# Fitting a nanobody to the edge of a peptidase domain

The surface this nanobody covered was a patch of β-strands and neighboring loops, largely hydrophobic but dotted with charged side chains. It belongs to a peptidase S24/S26A/S26B/S26C domain-containing protein from Aurantimonas sp. 22II-16-19i, and the sequence used may be just one domain of it. All the structures and binding outcomes here came from computer prediction, with no laboratory measurement behind them.

Target: MGYLADGSIVLYSDRHALPLPDMIGQVIVVGLYDGQVLLKRLLRGSEPGLFDLESINGPTLSDRRVEWFSHVDFIIPPWRASQMRLP

Starting nanobody: QVKLEESGGGLVQAGGSLRLSCAASERSSSIYAMAWFRQAPGAEREFVAVINWNGDSTYYADSVKGRFTISRDNAKVTVYLQMNNLKREDTAVYFCAVLKWDDSDGDLVVKVYWGQGTQVTVSS

Residues are numbered sequentially along each chain, with no antibody numbering scheme.

In the starting model, the binder's CDR3 loop lay along a target strand. Binder L108, V110 and V112 made backbone hydrogen bonds with target V10 and Y12, while binder D102 formed a salt bridge with target R15. Framework residues F37 and F47 rested against target F74.

A script chose the substitutions, which were all in the binder. Each mutant was built on and compared with the best design so far, called the working design.

## V50W + V110E

Against the starting design, the predicted outcome for V50W + V110E was a loss. Binder V50, in CDR2, had touched target M84, and V110 had nestled against target I9 and L11. The mutant could not be placed reliably. A charged glutamate is a poor partner for two hydrocarbon side chains, though the bulky tryptophan may also have interfered.

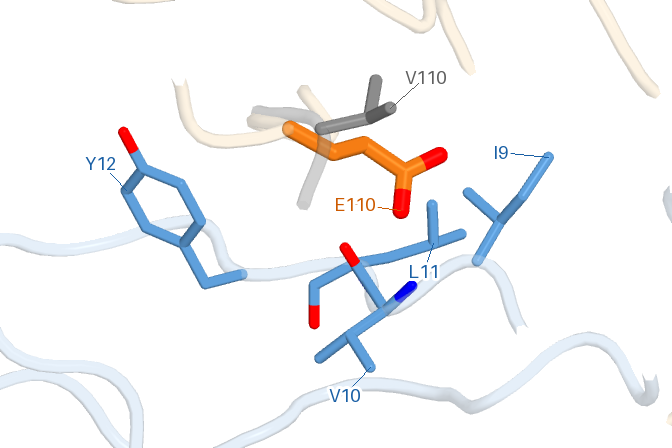
V110E beside target I9, V10, L11 and Y12, with the old side chain in gray, the new one in orange and target residues in blue. The close-ups each come from a single predicted structure, whose polar contacts are dashed; the description keeps to bonds found in a majority of the models.

## V110L + V112L

The thing to know about V110L + V112L is that it weakened the predicted interaction. Both valines had hydrogen-bonded to the target strand through their backbones and leaned on target L11. Leucine kept them hydrophobic, yet no trustworthy pose emerged. Its extra length may have crowded the strands at either position.

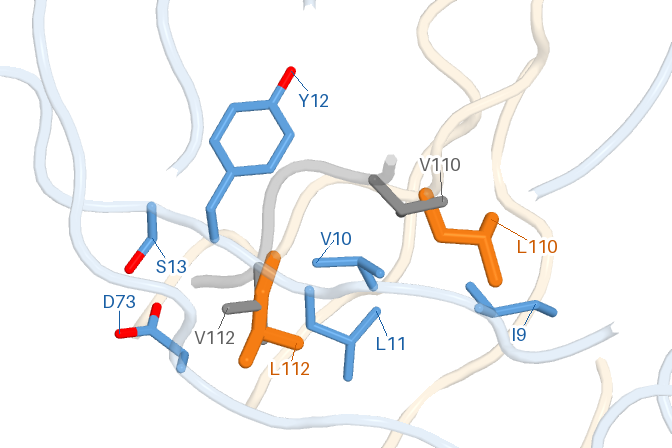
V110L and V112L with target I9, V10, L11, Y12, S13 and D73.

## N52T + V112N

N52T + V112N was computed to be unfavorable. Binder N52, in CDR2, had only grazed target M84, whereas V112 had sat against target L11, Y12, S13 and D73. The binding mode became uncertain. Covering L11 with a polar amide seems the likelier problem, although neither substitution was tried alone.

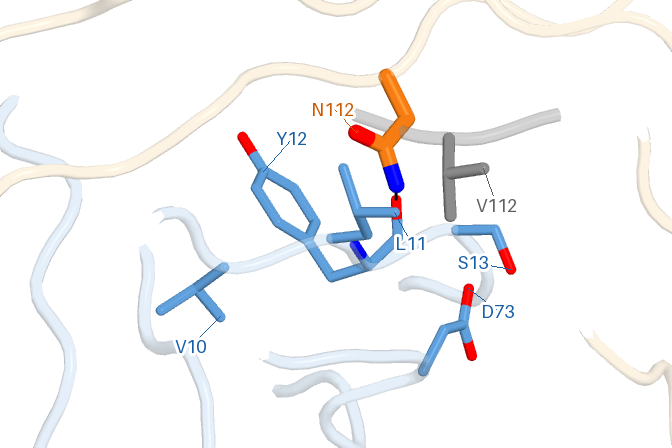
V112N near target L11, Y12, S13 and D73.

## D107H + V112W

Honestly, the D107H + V112W mutant looked like a step backward in the prediction, and it had no dependable pose. Binder D107, in CDR3, had made no lasting target contact. That pointed suspicion at position 112, where tryptophan's double ring would have needed far more room beside target L11 than valine did.

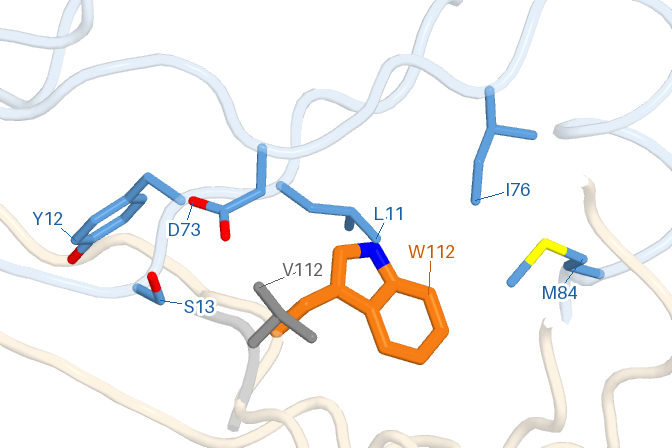
V112W among target L11, Y12, S13, D73 and I76.

## K111R

For K111R, the predicted outcome was a gain, and this mutant became the working design. Binder K111 had lain against target Y12 and S13 and hydrogen-bonded to the S13 backbone. Arginine kept that bond and the Y12 contact, but packed against target R15 in place of S13.

Both versions put a positive charge close to R15. Arginine's flat, delocalized guanidinium group can stack against another arginine, which may have made the proximity easier to bear.

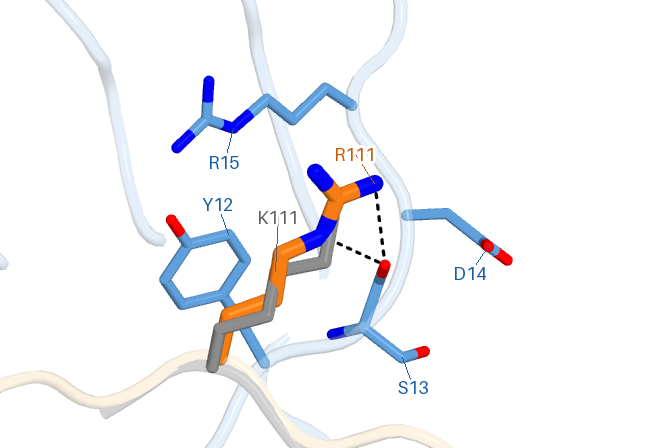
K111R alongside target Y12, S13, D14 and R15.

## S104D + L108M

S104D + L108M greatly weakened the modelled interaction, leaving no reliable pose. In CDR3, S104 had brushed target V37, while L108 had touched target L4 and made a backbone hydrogen bond to target V10. A charge beside V37 could have been costly, as could a more flexible side chain at 108. The two effects could not be separated.

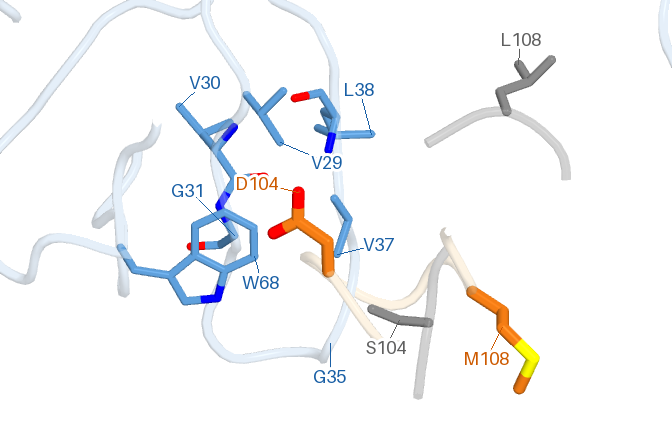
S104D and L108M with target V29, G35, V37 and L38.

## L108I + V112L

L108I + V112L had essentially no predicted effect, so the working design stayed. Binder I108 traded target L4 for I9. Binder L112 kept target L11 and reached F74, giving up its packing on Y12, S13 and D73. Both backbone pairings survived. Elsewhere, binder D102 and W114 picked up target V37 and F74 respectively, while binder L99 lost target L11.

Leucine could evidently fit at 112 in this setting, which made V110L the stronger suspect in the earlier double-leucine mutant.

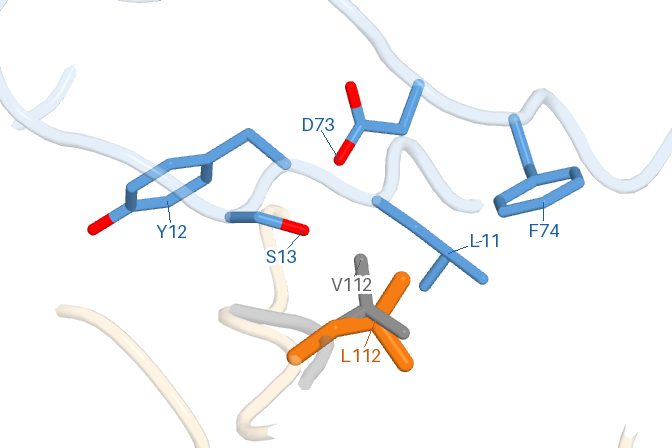
V112L next to target L11, Y12, S13, D73 and F74.

## L99W

L99W looked like a large step backward in the prediction. Binder L99, near the start of CDR3, had rested on target L11, and with tryptophan there the complex had no convincing arrangement. This single substitution implicated position 99 directly. The space beside L11 probably suited leucine's shape better than a broad, rigid ring system.

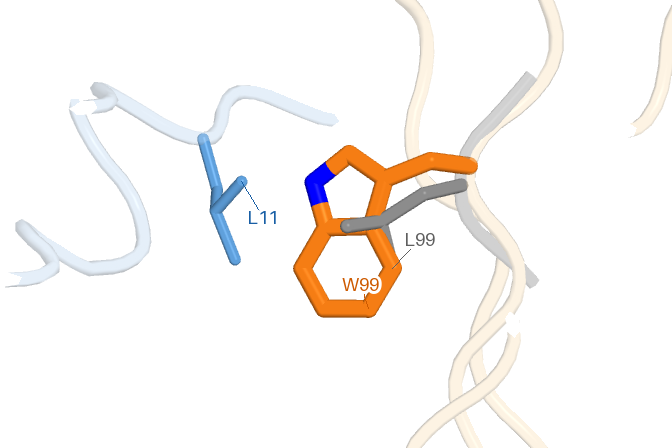
L99W beside target L11.

## A33Y + R111W

The computed outcome for A33Y + R111W was a heavy loss, with no settled pose. Binder A33, in CDR1, had been just within reach of target L86, so tyrosine added considerable bulk near the interface. Tryptophan at 111 replaced an arginine that had fitted against target Y12 and R15 and bonded to the S13 backbone. Either could have been responsible.

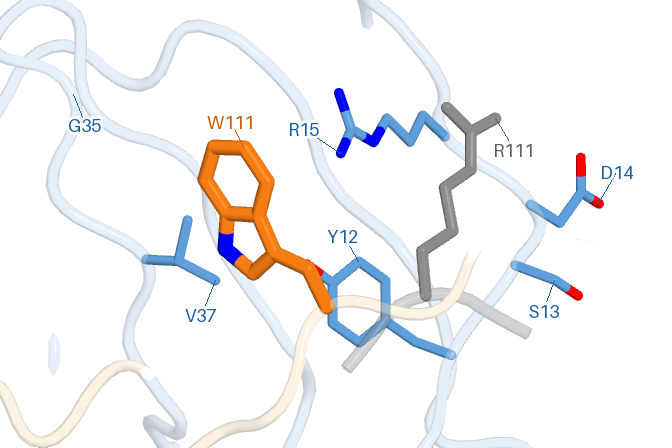
R111W near target Y12, S13, D14 and R15.

## L99Y + R111K

L99Y + R111K sharply weakened the predicted interaction, and the binder's position became unclear. Restoring lysine undid the earlier gain near target R15, but the starting design had docked with that same lysine. The lost pose therefore pointed to L99Y, another aromatic ring where leucine had met target L11.

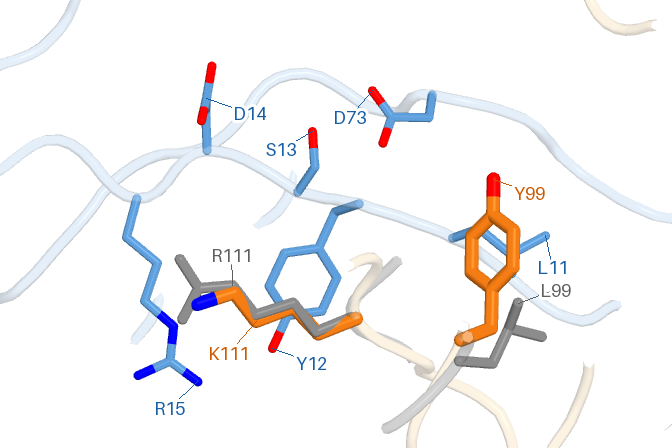
L99Y and R111K with target L11, Y12, S13 and R15.

## Y32F + V109W

Y32F + V109W was predicted to be strongly unfavorable and yielded no credible pose. Binder Y32, in CDR1, had touched target L86 and lost only a hydroxyl group. Binder V109 had been tucked among target Y12, V29 and V37. Tryptophan plausibly overfilled that hydrophobic pocket, though it was not tested separately.

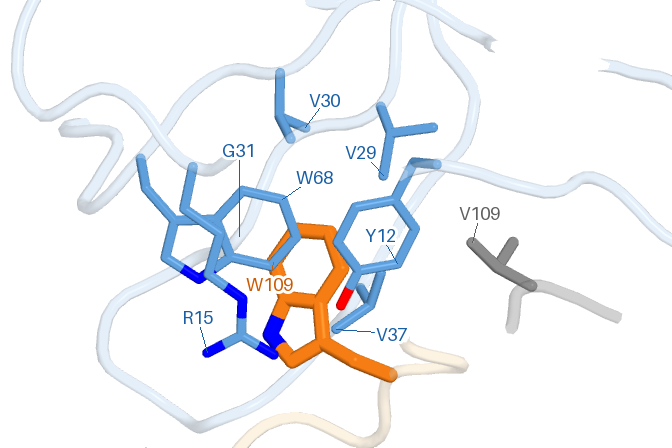
V109W among target Y12, V29, V30 and V37.

## R111H

Honestly, R111H looked like a wash in the model, and arginine stayed. Histidine kept the contact with target Y12 and the hydrogen bond to the S13 backbone, while packing on S13 instead of R15. Binder D102 also gained target V37. Being mostly neutral, histidine removed the like-charge pairing with R15, which may have offset the lost packing there.

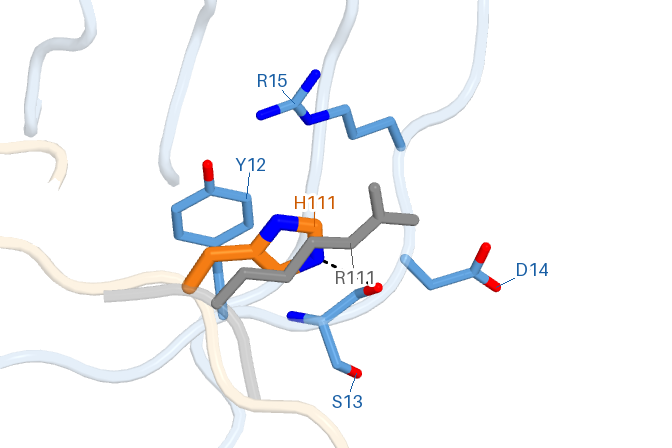
R111H alongside target Y12, S13, D14 and R15.

## R111E + V112Y

The predicted outcome for R111E + V112Y was a large loss. Glutamate might have complemented target R15, which binder R111 had touched, but there was no reliable pose in which to check. Tyrosine at 112 put a large ring where valine had met target L11, echoing the earlier tryptophan. The pair said little about the charge reversal itself.

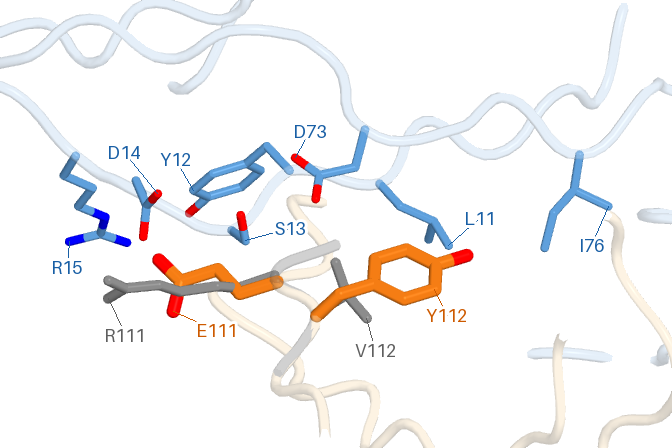
R111E and V112Y with target L11, Y12, S13, R15 and D73.

## L99T + V110Y

L99T + V110Y weakened the computed interaction severely, and no clear binding mode remained. Both positions had touched target L11, with V110 also meeting I9. Threonine offered less hydrophobic surface at 99, while tyrosine probably demanded too much space at 110, where the two backbones had to stay close.

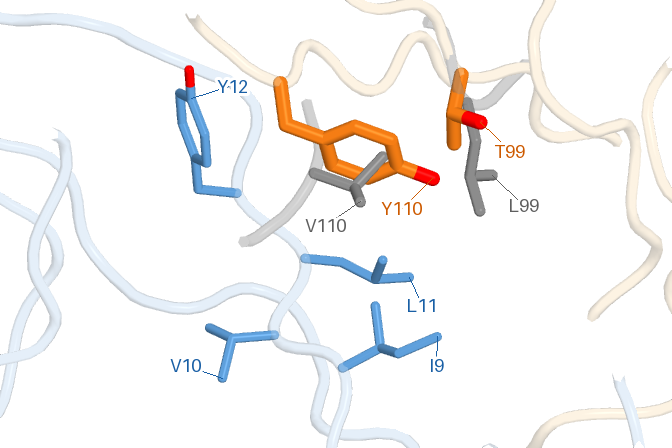
L99T and V110Y against target I9, V10, L11 and Y12.

## W101L + V112I

W101L + V112I came out favorable in the prediction and became the working design. Neither residue at CDR3 position 101 made a steady target contact. Binder I112 packed on target L11 and F74 and kept its backbone bond to Y12, though it no longer packed on Y12, S13 or D73. Binder F47 gained target M84, binder N52 bonded to the target R85 backbone, and binder D102 reached target V37.

Isoleucine keeps valine's strand-friendly β-branching, which may have helped. However, leucine had made the same contacts at 112 without a gain, so those contacts alone did not explain the result, and W101L may have contributed indirectly.

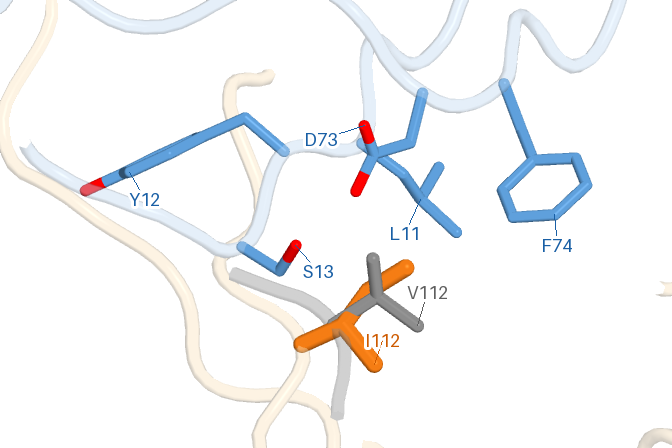
V112I next to target L11, Y12, S13, D73 and F74.

## Y32Q + L99N

Y32Q + L99N looked like a major step backward in the model, with no trustworthy pose. Binder Y32 had lain against target L86 and P87, while L99 by now only skimmed target L11. Both became polar amides, which probably suited those nonpolar neighbors poorly. Leucine may also have been supporting the shape of CDR3.

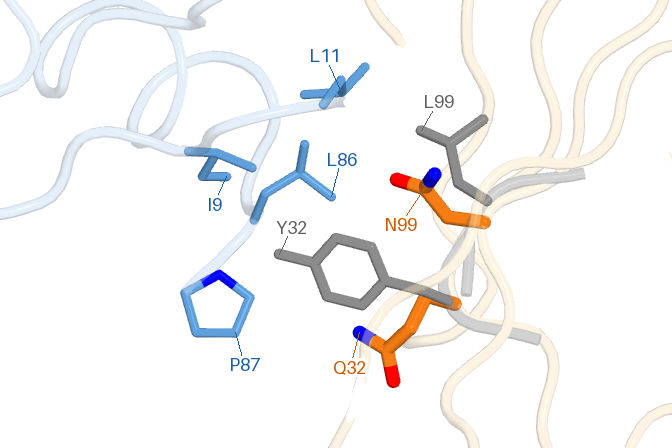
Y32Q and L99N with target I9, L11, L86 and P87.

## V109I + V110A

For V109I + V110A, the predicted outcome was a large gain, and both substitutions were kept. Binder I109 held on to target Y12, V29 and V37 and extended to L38 and L39. Binder A110 gave up its packing on target I9 and L11 but retained the backbone hydrogen bonds to V10 and Y12.

The pose also shifted. Binder Y32, V50 and Y59 gained target I9, W79 and I76 respectively, while the contacts with target M84 (from F47), R85 (from N52) and P87 (from Y32) disappeared. A smaller residue at 110 may have let the binder settle while isoleucine filled the pocket more fully, but neither can be credited alone.

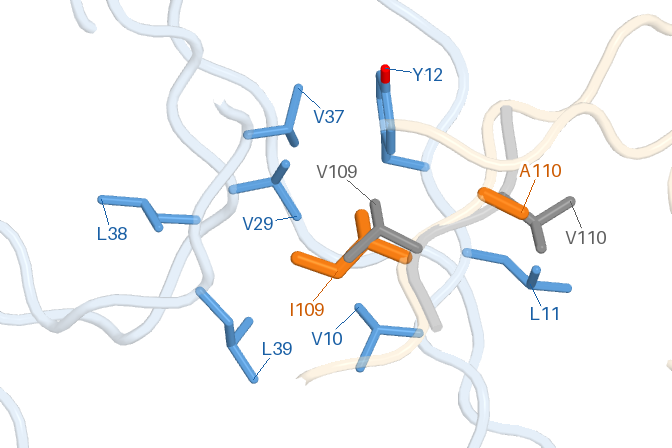
V109I and V110A with target V10, L11, Y12, V29, V37, L38 and L39.

## What this target wants from a binder

The best design carried W101L + V109I + V110A + K111R + V112I. It was predicted to bind far better than the starting nanobody, with a confidently modelled interface.

Final nanobody: QVKLEESGGGLVQAGGSLRLSCAASERSSSIYAMAWFRQAPGAEREFVAVINWNGDSTYYADSVKGRFTISRDNAKVTVYLQMNNLKREDTAVYFCAVLKLDDSDGDLIARIYWGQGTQVTVSS

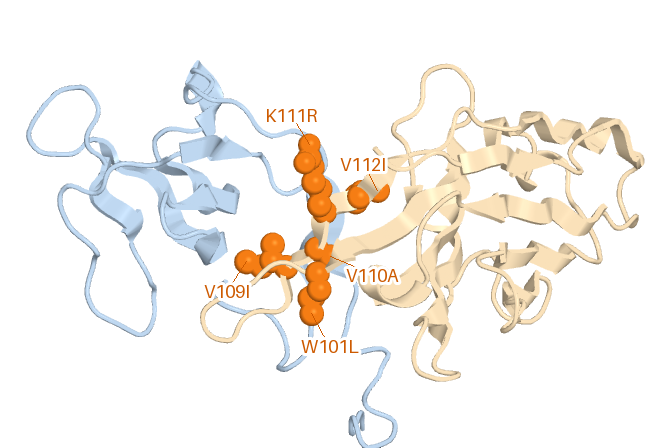
The whole final complex, with the target in pale blue, the binder in pale orange and side chains that differ from the start as orange spheres.

The predictions favored a CDR3 strand whose backbone paired with target V10 and Y12 through binder positions 108, 110 and 112. Along it, they favored isoleucine at 109 for the pocket around target Y12, V29 and V37, together with a small alanine at 110. Position 112 suited a medium aliphatic side chain against target L11 and F74, and position 99 did best with its original leucine. At 111, arginine or histidine served about equally, each bonding to the target S13 backbone.

Around that strand, the final model kept binder D102's salt bridge to target R15. Binder F37, R45 and W114 covered target F74, while F47, V50 and Y59 covered target I76, with the latter two also reaching W79. Most of these supporting positions were never varied.

The predictions argued against large aromatics at 99, 109, 110 and 112, anything larger than valine at 110, and polar replacements at 99, 110 and 112. Most of those warnings came from double mutants, with the firmest evidence at 99. Overall, they favored closely fitting aliphatic side chains that left the backbone pairing intact.